A single tryptophan stands out on this face of the target, a broad aromatic ring on a helix where most of its neighbors are either greasy or charged. On one side lie leucines, an isoleucine and several acidic residues; on the other, a lysine and two arginines. A binder that settles here has to cover nonpolar surface and answer charges of both signs within a short distance.

The target is a DUF2507 domain-containing protein from Bacillaceae, and the binder is a minibinder of 89 residues.

Target sequence: MSDLTSLEEKTQVESDPLTVPAYGYELIREILIPELLGRDTPDLLYWAGKRIARLFPLNAVEEAYAFFQKVGWGNLEVVKQTKNEIIYQLSSELIEKRLKEKGKCTFQLEAGYLAQQYEQTKKVIAEAFEDPKRKEKKVTITVRWDSKDPIEE

Starting binder sequence: GLEEAIRELEEIIRRRGLGPLIDVVEVMTGFMRLPSEEVAEEFVRELIEIYESDPTSDADYFYERSKEVLQRRLREAFAEDERRRRRRR

Co-folded model of the target and the binder:
Amino acid sequence: MSDLTSLEEKTQVESDPLTVPAYGYELIREILIPELLGRDTPDLLYWAGKRIARLFPLNAVEEAYAFFQKVGWGNLEVVKQTKNEIIYQLSSELIEKRLKEKGKCTFQLEAGYLAQQYEQTKKVIAEAFEDPKRKEKKVTITVRWDSKDPIEE
Amino acid sequence: GLEEAIRELEEIIRRRGLGPLIDVVEVMTGFMRLPSEEVAEEFVRELIEIYESDPTSDADYFYERSKEVLQRRLREAFAEDERRRRRRR
């Protein structure tokens, strides 16, 4: 067997991370998923985001930045933080493109994910709210919780 | 279990010449795993019943029927999770 073939496979795996065309990613995210889920897509995606957070729990909510980069959800920045609320801005080239287009898009997947990560790391009930800012071409995501509403495990 | 149900459904799909549906059903089943594997198995077994009960309809028909089941069962799982969360108060 050729050592060249084995070396090429090793080099491809070790030196080149797996990527996909952004258009293919967007086809699944913005066309296929809404087609399958129907008119309740935003609500179902919020719930699905919570399930993803349970499958991939964080040790601290600050780890969400790396997760968002890894899964292509964008750059997550803190705008403001208080005792029971944190406000993020989310941005990326894909988000700008989605917000520039006329169709509906939703960021409830990301919101549900963040809400659940706060619930499981802080042991509280949390909710998240997304607010696309088309002029700024970014999305604001607000996570709120009440430390007096603990989650029983 | 779920793996067995998936294999059974895919075999039915292949026998019926509905091959393009295999990838779609795999994506749908992936969504149904989010509640639990038990819920995903129930989803797949409902599809098996639907596909077996109608030996003649085409892929478009089964795609729409599978979508209807997916959407109903996801809504049910979402509603149950919200009821459980509210009861934990």

Nothing here was tested at the bench: the structures are computed, and each effect on binding is a model's prediction.

The tryptophan is W47 of the target. Near it sit the target's L32, I33, L36 and L37, its acidic E35, D40 and D43, and its basic K50, R51 and R54. The binder's helices 2 and 4 carry all the changes below. Each design was compared with the parent sequence, meaning the best design up to that point.

### Q71->R

Position 71 lies on the binder's helix 4. The starting design could not be placed on the target with confidence, so nothing reliable can be said about what Q71 touched. This design replaced that neutral residue with arginine and changed nothing else.

Computed binding went up, and R71 was carried forward. In the new model, the R71 side chain hydrogen-bonded to the backbone of the target's E35, L36 and L37 and lay against L37. A likely reason is that arginine, long and rich in hydrogen-bonding groups, could satisfy several backbone positions at once.

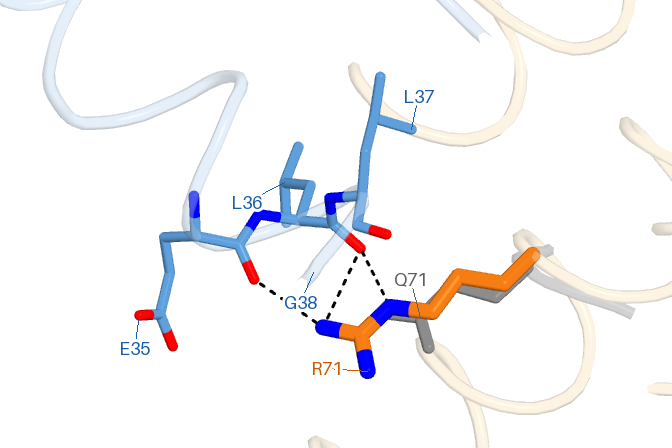
Close-up of Q71->R, with the old side chain gray, the new one orange and the target's E35, L36, L37 and G38 blue. Throughout, dashed lines are the polar contacts of just the one model drawn; some don't hold up in repeat predictions, and the text doesn't count them.

### F31->W / R71->Y

F31, on the binder's helix 2, rested against the target's I33. R71 held the backbone of the target's E35, L36 and L37. This design enlarged the first aromatic ring and exchanged the arginine for tyrosine.

The design was predicted to bind far more weakly, and the parent sequence stayed as it was. No trustworthy placement came out of the model, so the new contacts are unknown. Tyrosine has no positive charge and fewer hydrogen-bonding groups than arginine, which may have contributed, but the two changes cannot be separated.

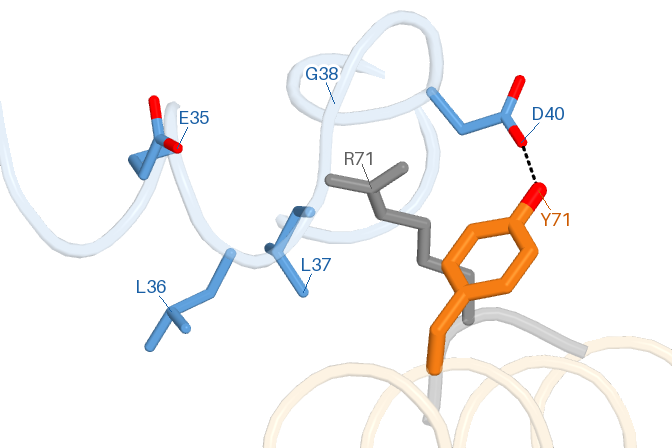
Close-up of R71->Y, with the target's E35, L36, L37, G38 and D40.

### V24->I / R86->K

V24 sits on helix 2 of the binder and R86 near the end of helix 4. Neither had a lasting contact with the target. One change added a little nonpolar bulk; the other kept the positive charge in a different side chain.

The predicted effect was positive, and both changes entered the parent sequence. I24 now rested on the target's L36, while K86 still touched nothing consistently. The extra bulk of isoleucine probably helped it reach the leucine, though the pair was judged only together.

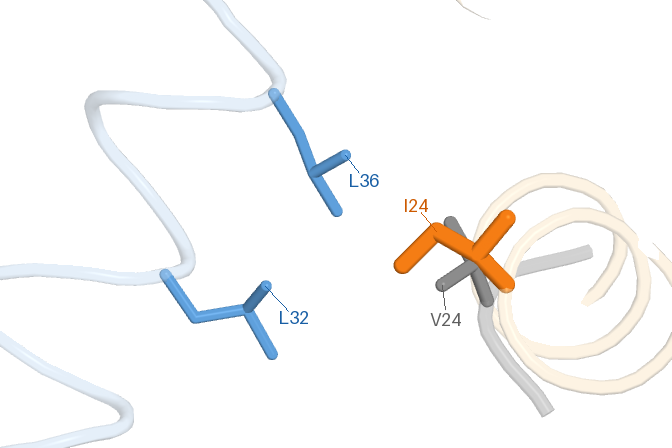
Close-up of V24->I, with the target's L32 and L36.

### A79->M / E82->D

Both positions are on the binder's helix 4. A79 had no steady partner on the target, whereas E82 formed a salt bridge with the target's K50. The design gave position 79 a longer nonpolar side chain and shortened the acid at 82.

Computed binding went down, so A79 and E82 remained. D82 kept its charge but lost K50, and M79 found no steady contact of its own. Elsewhere, the binder's L74 and A77 came away from the target's W47. Aspartate is shorter than glutamate, which may be why the salt bridge was lost.

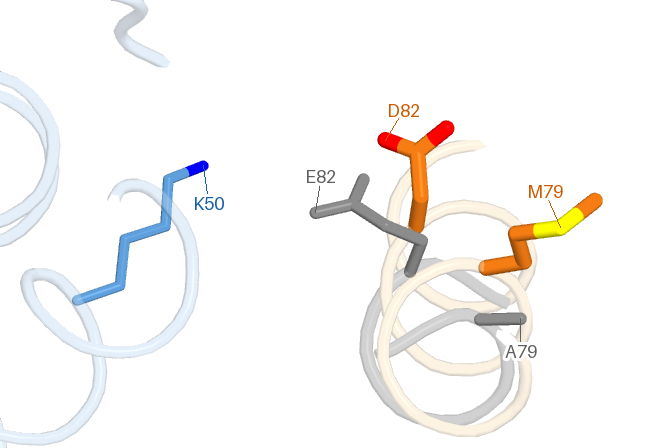
Close-up of E82->D and A79->M, with the target's K50.

### F78->Y / R88->Q

F78, on the binder's helix 4, packed against the target's W47. Farther along, the backbone of R88 hydrogen-bonded with the backbone of the target's E152 and E153. The design added a hydroxyl group at 78 and removed a positive charge at 88.

A predicted loss followed, and neither change was kept. Y78 still lay on W47, but Q88 had no steady contact. Losing the arginine's charge near two glutamates may have mattered; the contacts do not show how much Y78 contributed.

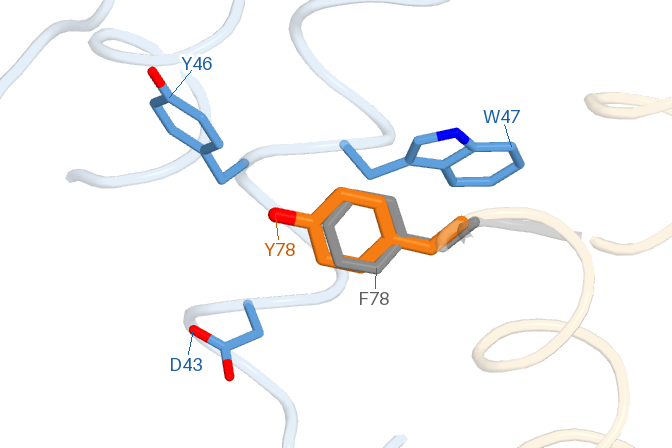
Close-up of F78->Y, with the target's D43, Y46 and W47.

### R71->K / R87->A

R71 still gripped the backbone of the target's E35, L36 and L37 and lay along L37. R87, also on the binder's helix 4, had no steady contact. Lysine preserved the charge at 71, while alanine removed it at 87.

Here the model forecast a large drop in binding, and the parent sequence did not change. The binder could no longer be placed reliably, so its contacts cannot be described. Lysine has fewer hydrogen-bonding groups than arginine, a plausible handicap at 71, although R87->A may also have played a part.

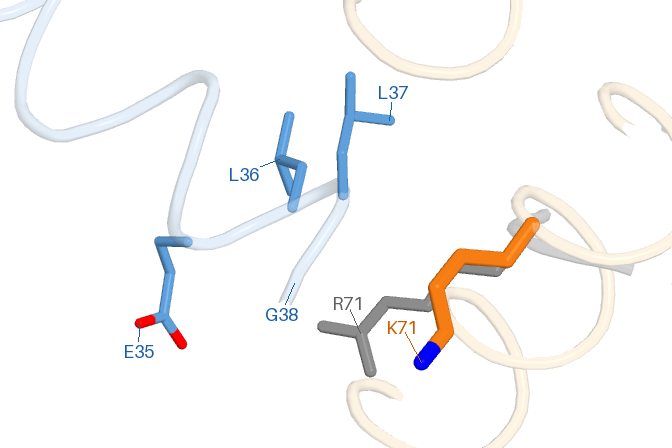
Close-up of R71->K, with the target's E35, L36, L37 and G38.

### R88->Y

This design changed only R88, whose backbone paired with that of the target's E152 and E153. An aromatic ring took the place of the charged side chain.

The design was predicted to bind more weakly, and R88 was retained. The binder had shifted on the target. Y88 packed against the target's I125, E127, F129 and W145, hydrogen-bonded to D149, and made a backbone hydrogen bond to R144. In exchange, R71 lost its bond to the backbone of L37, and the binder's P35 and L74 left W47, although D81 now touched it. The shift also brought the binder's E82 near the target's D43 and R84 near K50. Those pairs of like charges may have offset the new contacts.

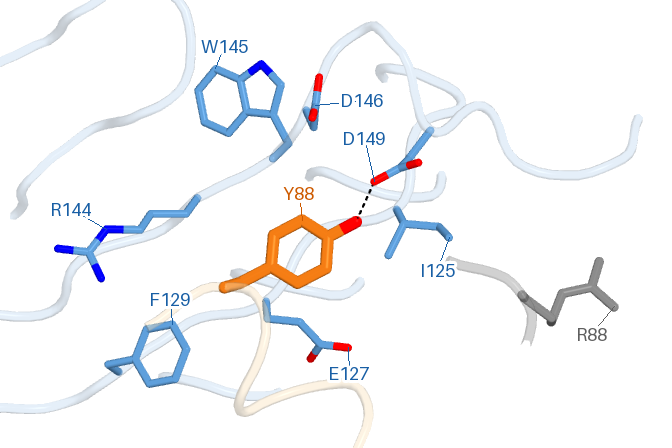
Close-up of R88->Y, with the old binder laid onto the new pose and the target's I125, E127, F129, R144, W145, D146 and D149.

### V27->I / F31->L / R85->W

On helix 2 of the binder, V27 only grazed the target's L36, and F31 packed on I33 and L36. On helix 4, R85 formed salt bridges with the target's E119 and E127 and hydrogen-bonded to the backbone of A126, but it also sat near the like-charged K50. The design changed all three.

Computed binding went up, and all three changes were carried forward. W85 spread over the target's R54, Q116 and Q120 and hydrogen-bonded to E119. I27 and L31 made only light contact with their old neighbors. The binder's F78 gained A48, and E82 gained a salt bridge with R54, while P35, L74 and A77 lost W47. The broad ring of tryptophan probably offered more packing surface than arginine, but no design tested W85 alone.

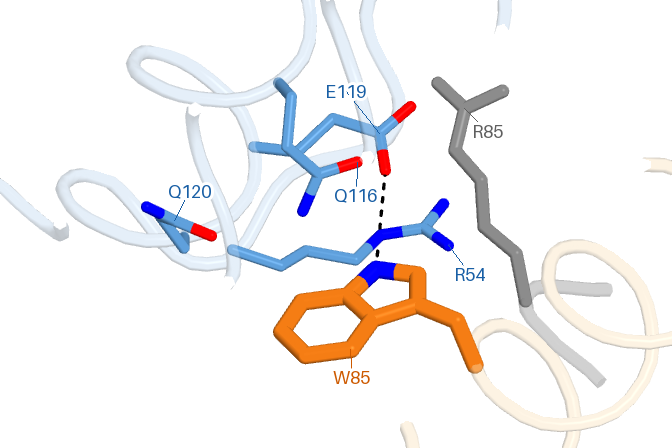
Close-up of R85->W, with the old binder laid onto the new pose and the target's R54, Q116, E119 and Q120.

### L34->V / R71->N

L34, near the end of the binder's helix 2, packed on the target's A48 and R51 and made a backbone hydrogen bond to R51. R71 held the backbone of E35, L36 and L37 and touched L37 and G38. Both side chains became smaller, and position 71 lost its charge.

The predicted loss was large, and the parent sequence kept L34 and R71. With no dependable placement, the new contacts are unknown. Valine offers less nonpolar surface than leucine, and asparagine is shorter than arginine; either could have hurt, and this design cannot say which did.

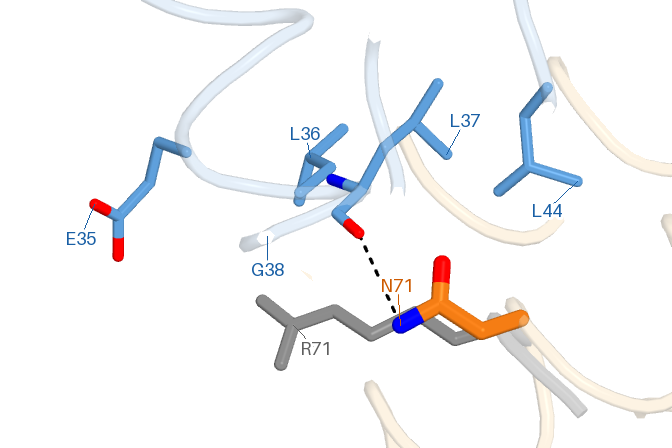
Close-up of R71->N, with the target's E35, L36, L37, G38 and L44.

### A79->M / D81->N

In the current parent sequence, A79 did touch the target's W47, and its near neighbor D81 formed salt bridges with R51 and R54. The design lengthened the first side chain and neutralized the second.

This pair brought a predicted gain, and both changes were kept. M79 still packed on W47, while N81 made only faint contact with R51 and R54. Methionine has more nonpolar surface to offer the tryptophan than alanine, a possible source of the gain. The lost salt bridges would argue the other way, so the contacts explain the result only in part.

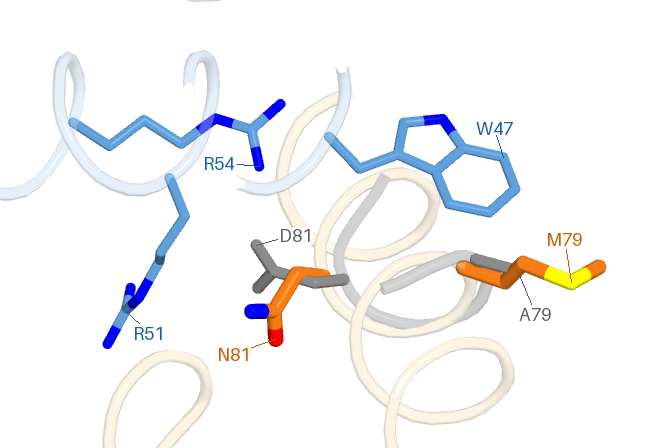
Close-up of D81->N and A79->M, with the target's W47, R51 and R54.

### T29->I / K86->R

T29, on the binder's helix 2, and K86, on helix 4, both lacked steady contacts with the target. Isoleucine made position 29 nonpolar, and arginine returned to 86.

Computed binding stayed about the same, and the parent sequence was left unchanged. I29 remained without a partner. R86 formed salt bridges with the target's E119 and E127 but also came near K50, and the binder's E64 drew close to the target's E35. Attraction and repulsion may have roughly cancelled.

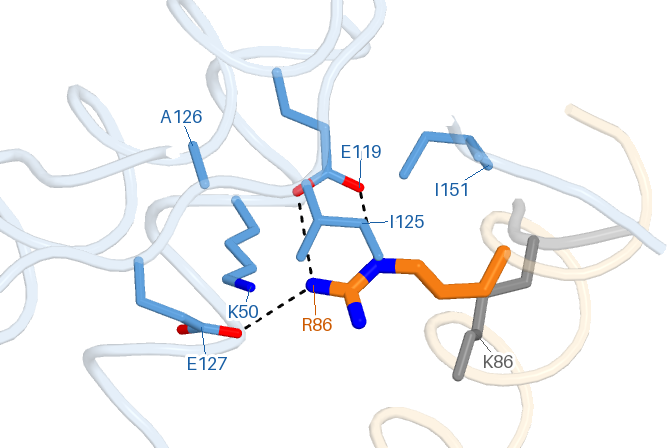
Close-up of K86->R, with the target's K50, E119, I125, A126, E127 and I151.

### R75->I / R88->H

R75, on the binder's helix 4, formed salt bridges with the target's D40 and D43 and packed on W47. R88 now touched E152 and E153 only lightly. The design put a nonpolar side chain at 75 and a smaller ring at 88.

No clear change in binding was predicted, and both arginines stayed. I75 gave up the salt bridges but packed on D40, L44 and W47; H88 had no steady contact. Nonpolar packing may have made up for the lost charge pairing at 75.

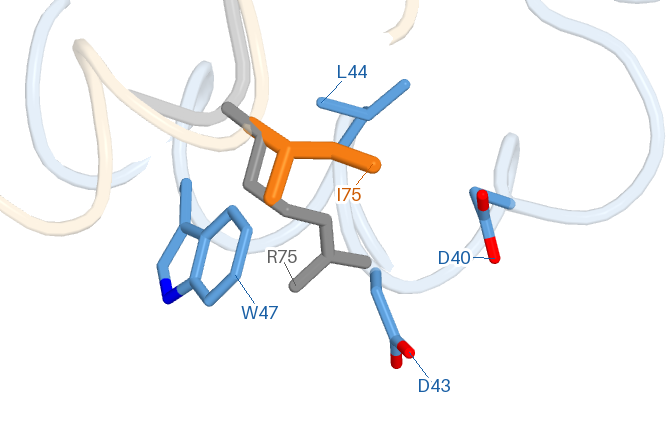
Close-up of R75->I, with the target's D40, D43, L44 and W47.

### L31->N / K86->S

L31, on the binder's helix 2, rested on the target's I33, while K86 had no lasting contact. Both replacements were small and polar.

The design was predicted to bind much more weakly, and the parent sequence was retained. Its placement was too uncertain to read contacts from. A polar amide is a poor match for isoleucine, which may explain part of the loss, though K86->S cannot be excluded.

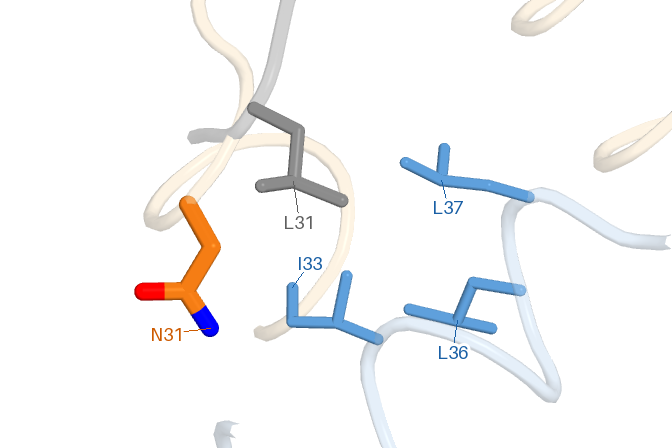
Close-up of L31->N, with the variant laid onto the earlier design's pose and the target's I33, L36 and L37.

### L34->F / E82->Q

L34 packed on the target's A48 and R51, with a backbone hydrogen bond to R51. E82 touched W47 and formed salt bridges with K50 and R54. This design put a larger ring at 34 and removed the charge at 82.

The predicted effect was strongly negative, and neither change was carried forward. Again there was no reliable position from which to read contacts. Glutamine cannot form the salt bridges that E82 made, a likely cost, but the share owed to F34 is unknown.

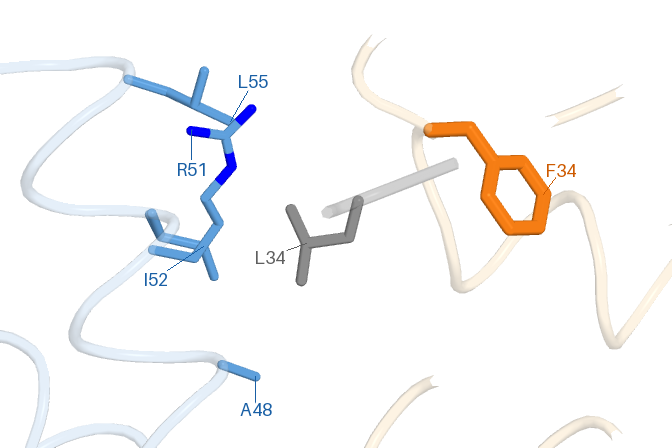
Close-up of L34->F, with the variant laid onto the earlier design's pose and the target's A48, R51, I52 and L55.

### R71->W / R88->H

R71 kept its hydrogen bonds to the backbone of the target's E35, L36 and L37 and its packing on L37. R88 had only light contact with E152 and E153. Both positions exchanged arginine for a ring-bearing side chain.

Computed binding went down sharply, leaving the parent sequence in place. W71 hydrogen-bonded to the backbone of L37 alone, and also bonded to and packed on D40. H88 had no steady contact, and the binder's E64 came near the like-charged E35. Tryptophan has fewer hydrogen-bonding groups than arginine, which probably explains the thinner hold on the backbone.

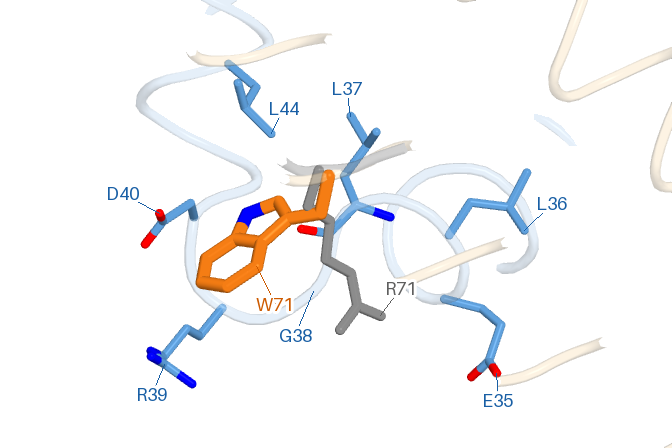
Close-up of R71->W, with the target's E35, L36, L37, G38, R39, D40 and L44.

### L34->F / R75->Y

L34 made its usual contacts with A48 and R51, including the backbone hydrogen bond, and R75 paired with D40 and D43 while packing on W47. Both became aromatic.

A large predicted loss resulted, and the parent sequence stood. Yet F34 kept the backbone hydrogen bond and packed on the target's A48, R51, I52 and L55, while Y75 lay on L44 and W47. The binder's L31 lost I33. The larger ring at 34 may have fitted less comfortably, but the contacts alone do not account for so large a drop.

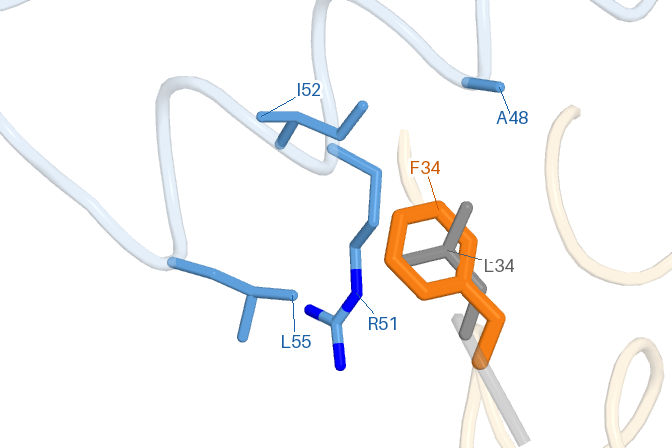
Close-up of L34->F, with the target's A48, R51, I52 and L55.

### The best design

The best design was the parent sequence that had gained M79 and N81. It also carried I24, I27, L31, R71, W85 and K86, and was predicted to bind far more tightly than the starting design.

Final binder sequence: GLEEAIRELEEIIRRRGLGPLIDIVEIMTGLMRLPSEEVAEEFVRELIEIYESDPTSDADYFYERSKEVLRRRLREAFMENERRWKRRR

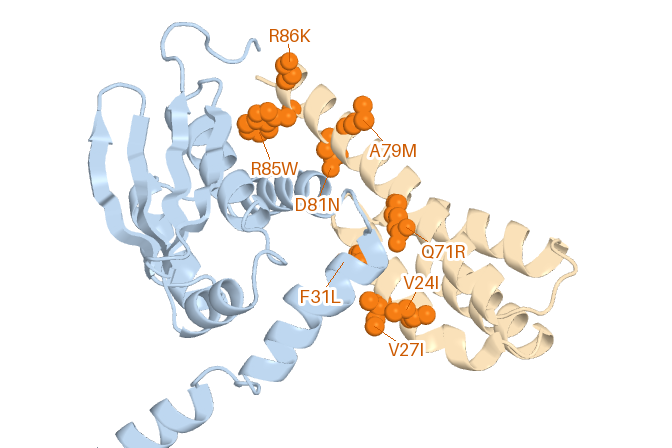
The whole final complex, with the target pale blue, the binder pale orange and the side chains that differ from the start shown as orange spheres.

### What this target wants from a binder

The clearest preference was for arginine at binder position 71. It brought a predicted gain when changed alone, and the tyrosine, lysine, asparagine and tryptophan designs all showed large predicted losses, though each included a second change. The target's exposed backbone at E35, L36 and L37 seems to call for a long side chain with many hydrogen-bonding groups.

On helix 2, the predictions favored nonpolar side chains facing the target's leucines and isoleucine: I24 and M28 on L36, I27 on L32, and L31 on I33. Asparagine or tryptophan at 31 accompanied large predicted losses. Leucine looked best at 34, since valine and phenylalanine both appeared in designs with large predicted losses, always alongside another change.

On helix 4, W47 was covered by F78, M79, R75 and E82. The predictions favored a nonpolar side chain at 79 when E82 was kept; the earlier methionine design also shortened E82 and was predicted to bind more weakly. Glutamate suited 82, between the basic K50 and R54, while aspartate and glutamine came with predicted losses. Position 75 was more tolerant: arginine paired with D40 and D43, yet isoleucine was predicted to do about as well alongside H88. Tryptophan at 85 covered R54, Q116, Q120 and I151 and bonded to E119, with its own contribution untested.

Near E35, the binder's Y63 and K67 supplied a hydrogen bond and a salt bridge. At 88, tyrosine is best avoided, as it moved the binder and lowered computed binding by itself. More generally, the predictions favored keeping acids away from E35 and D43, keeping bases away from K50, and not counting contacts as proof of tighter binding.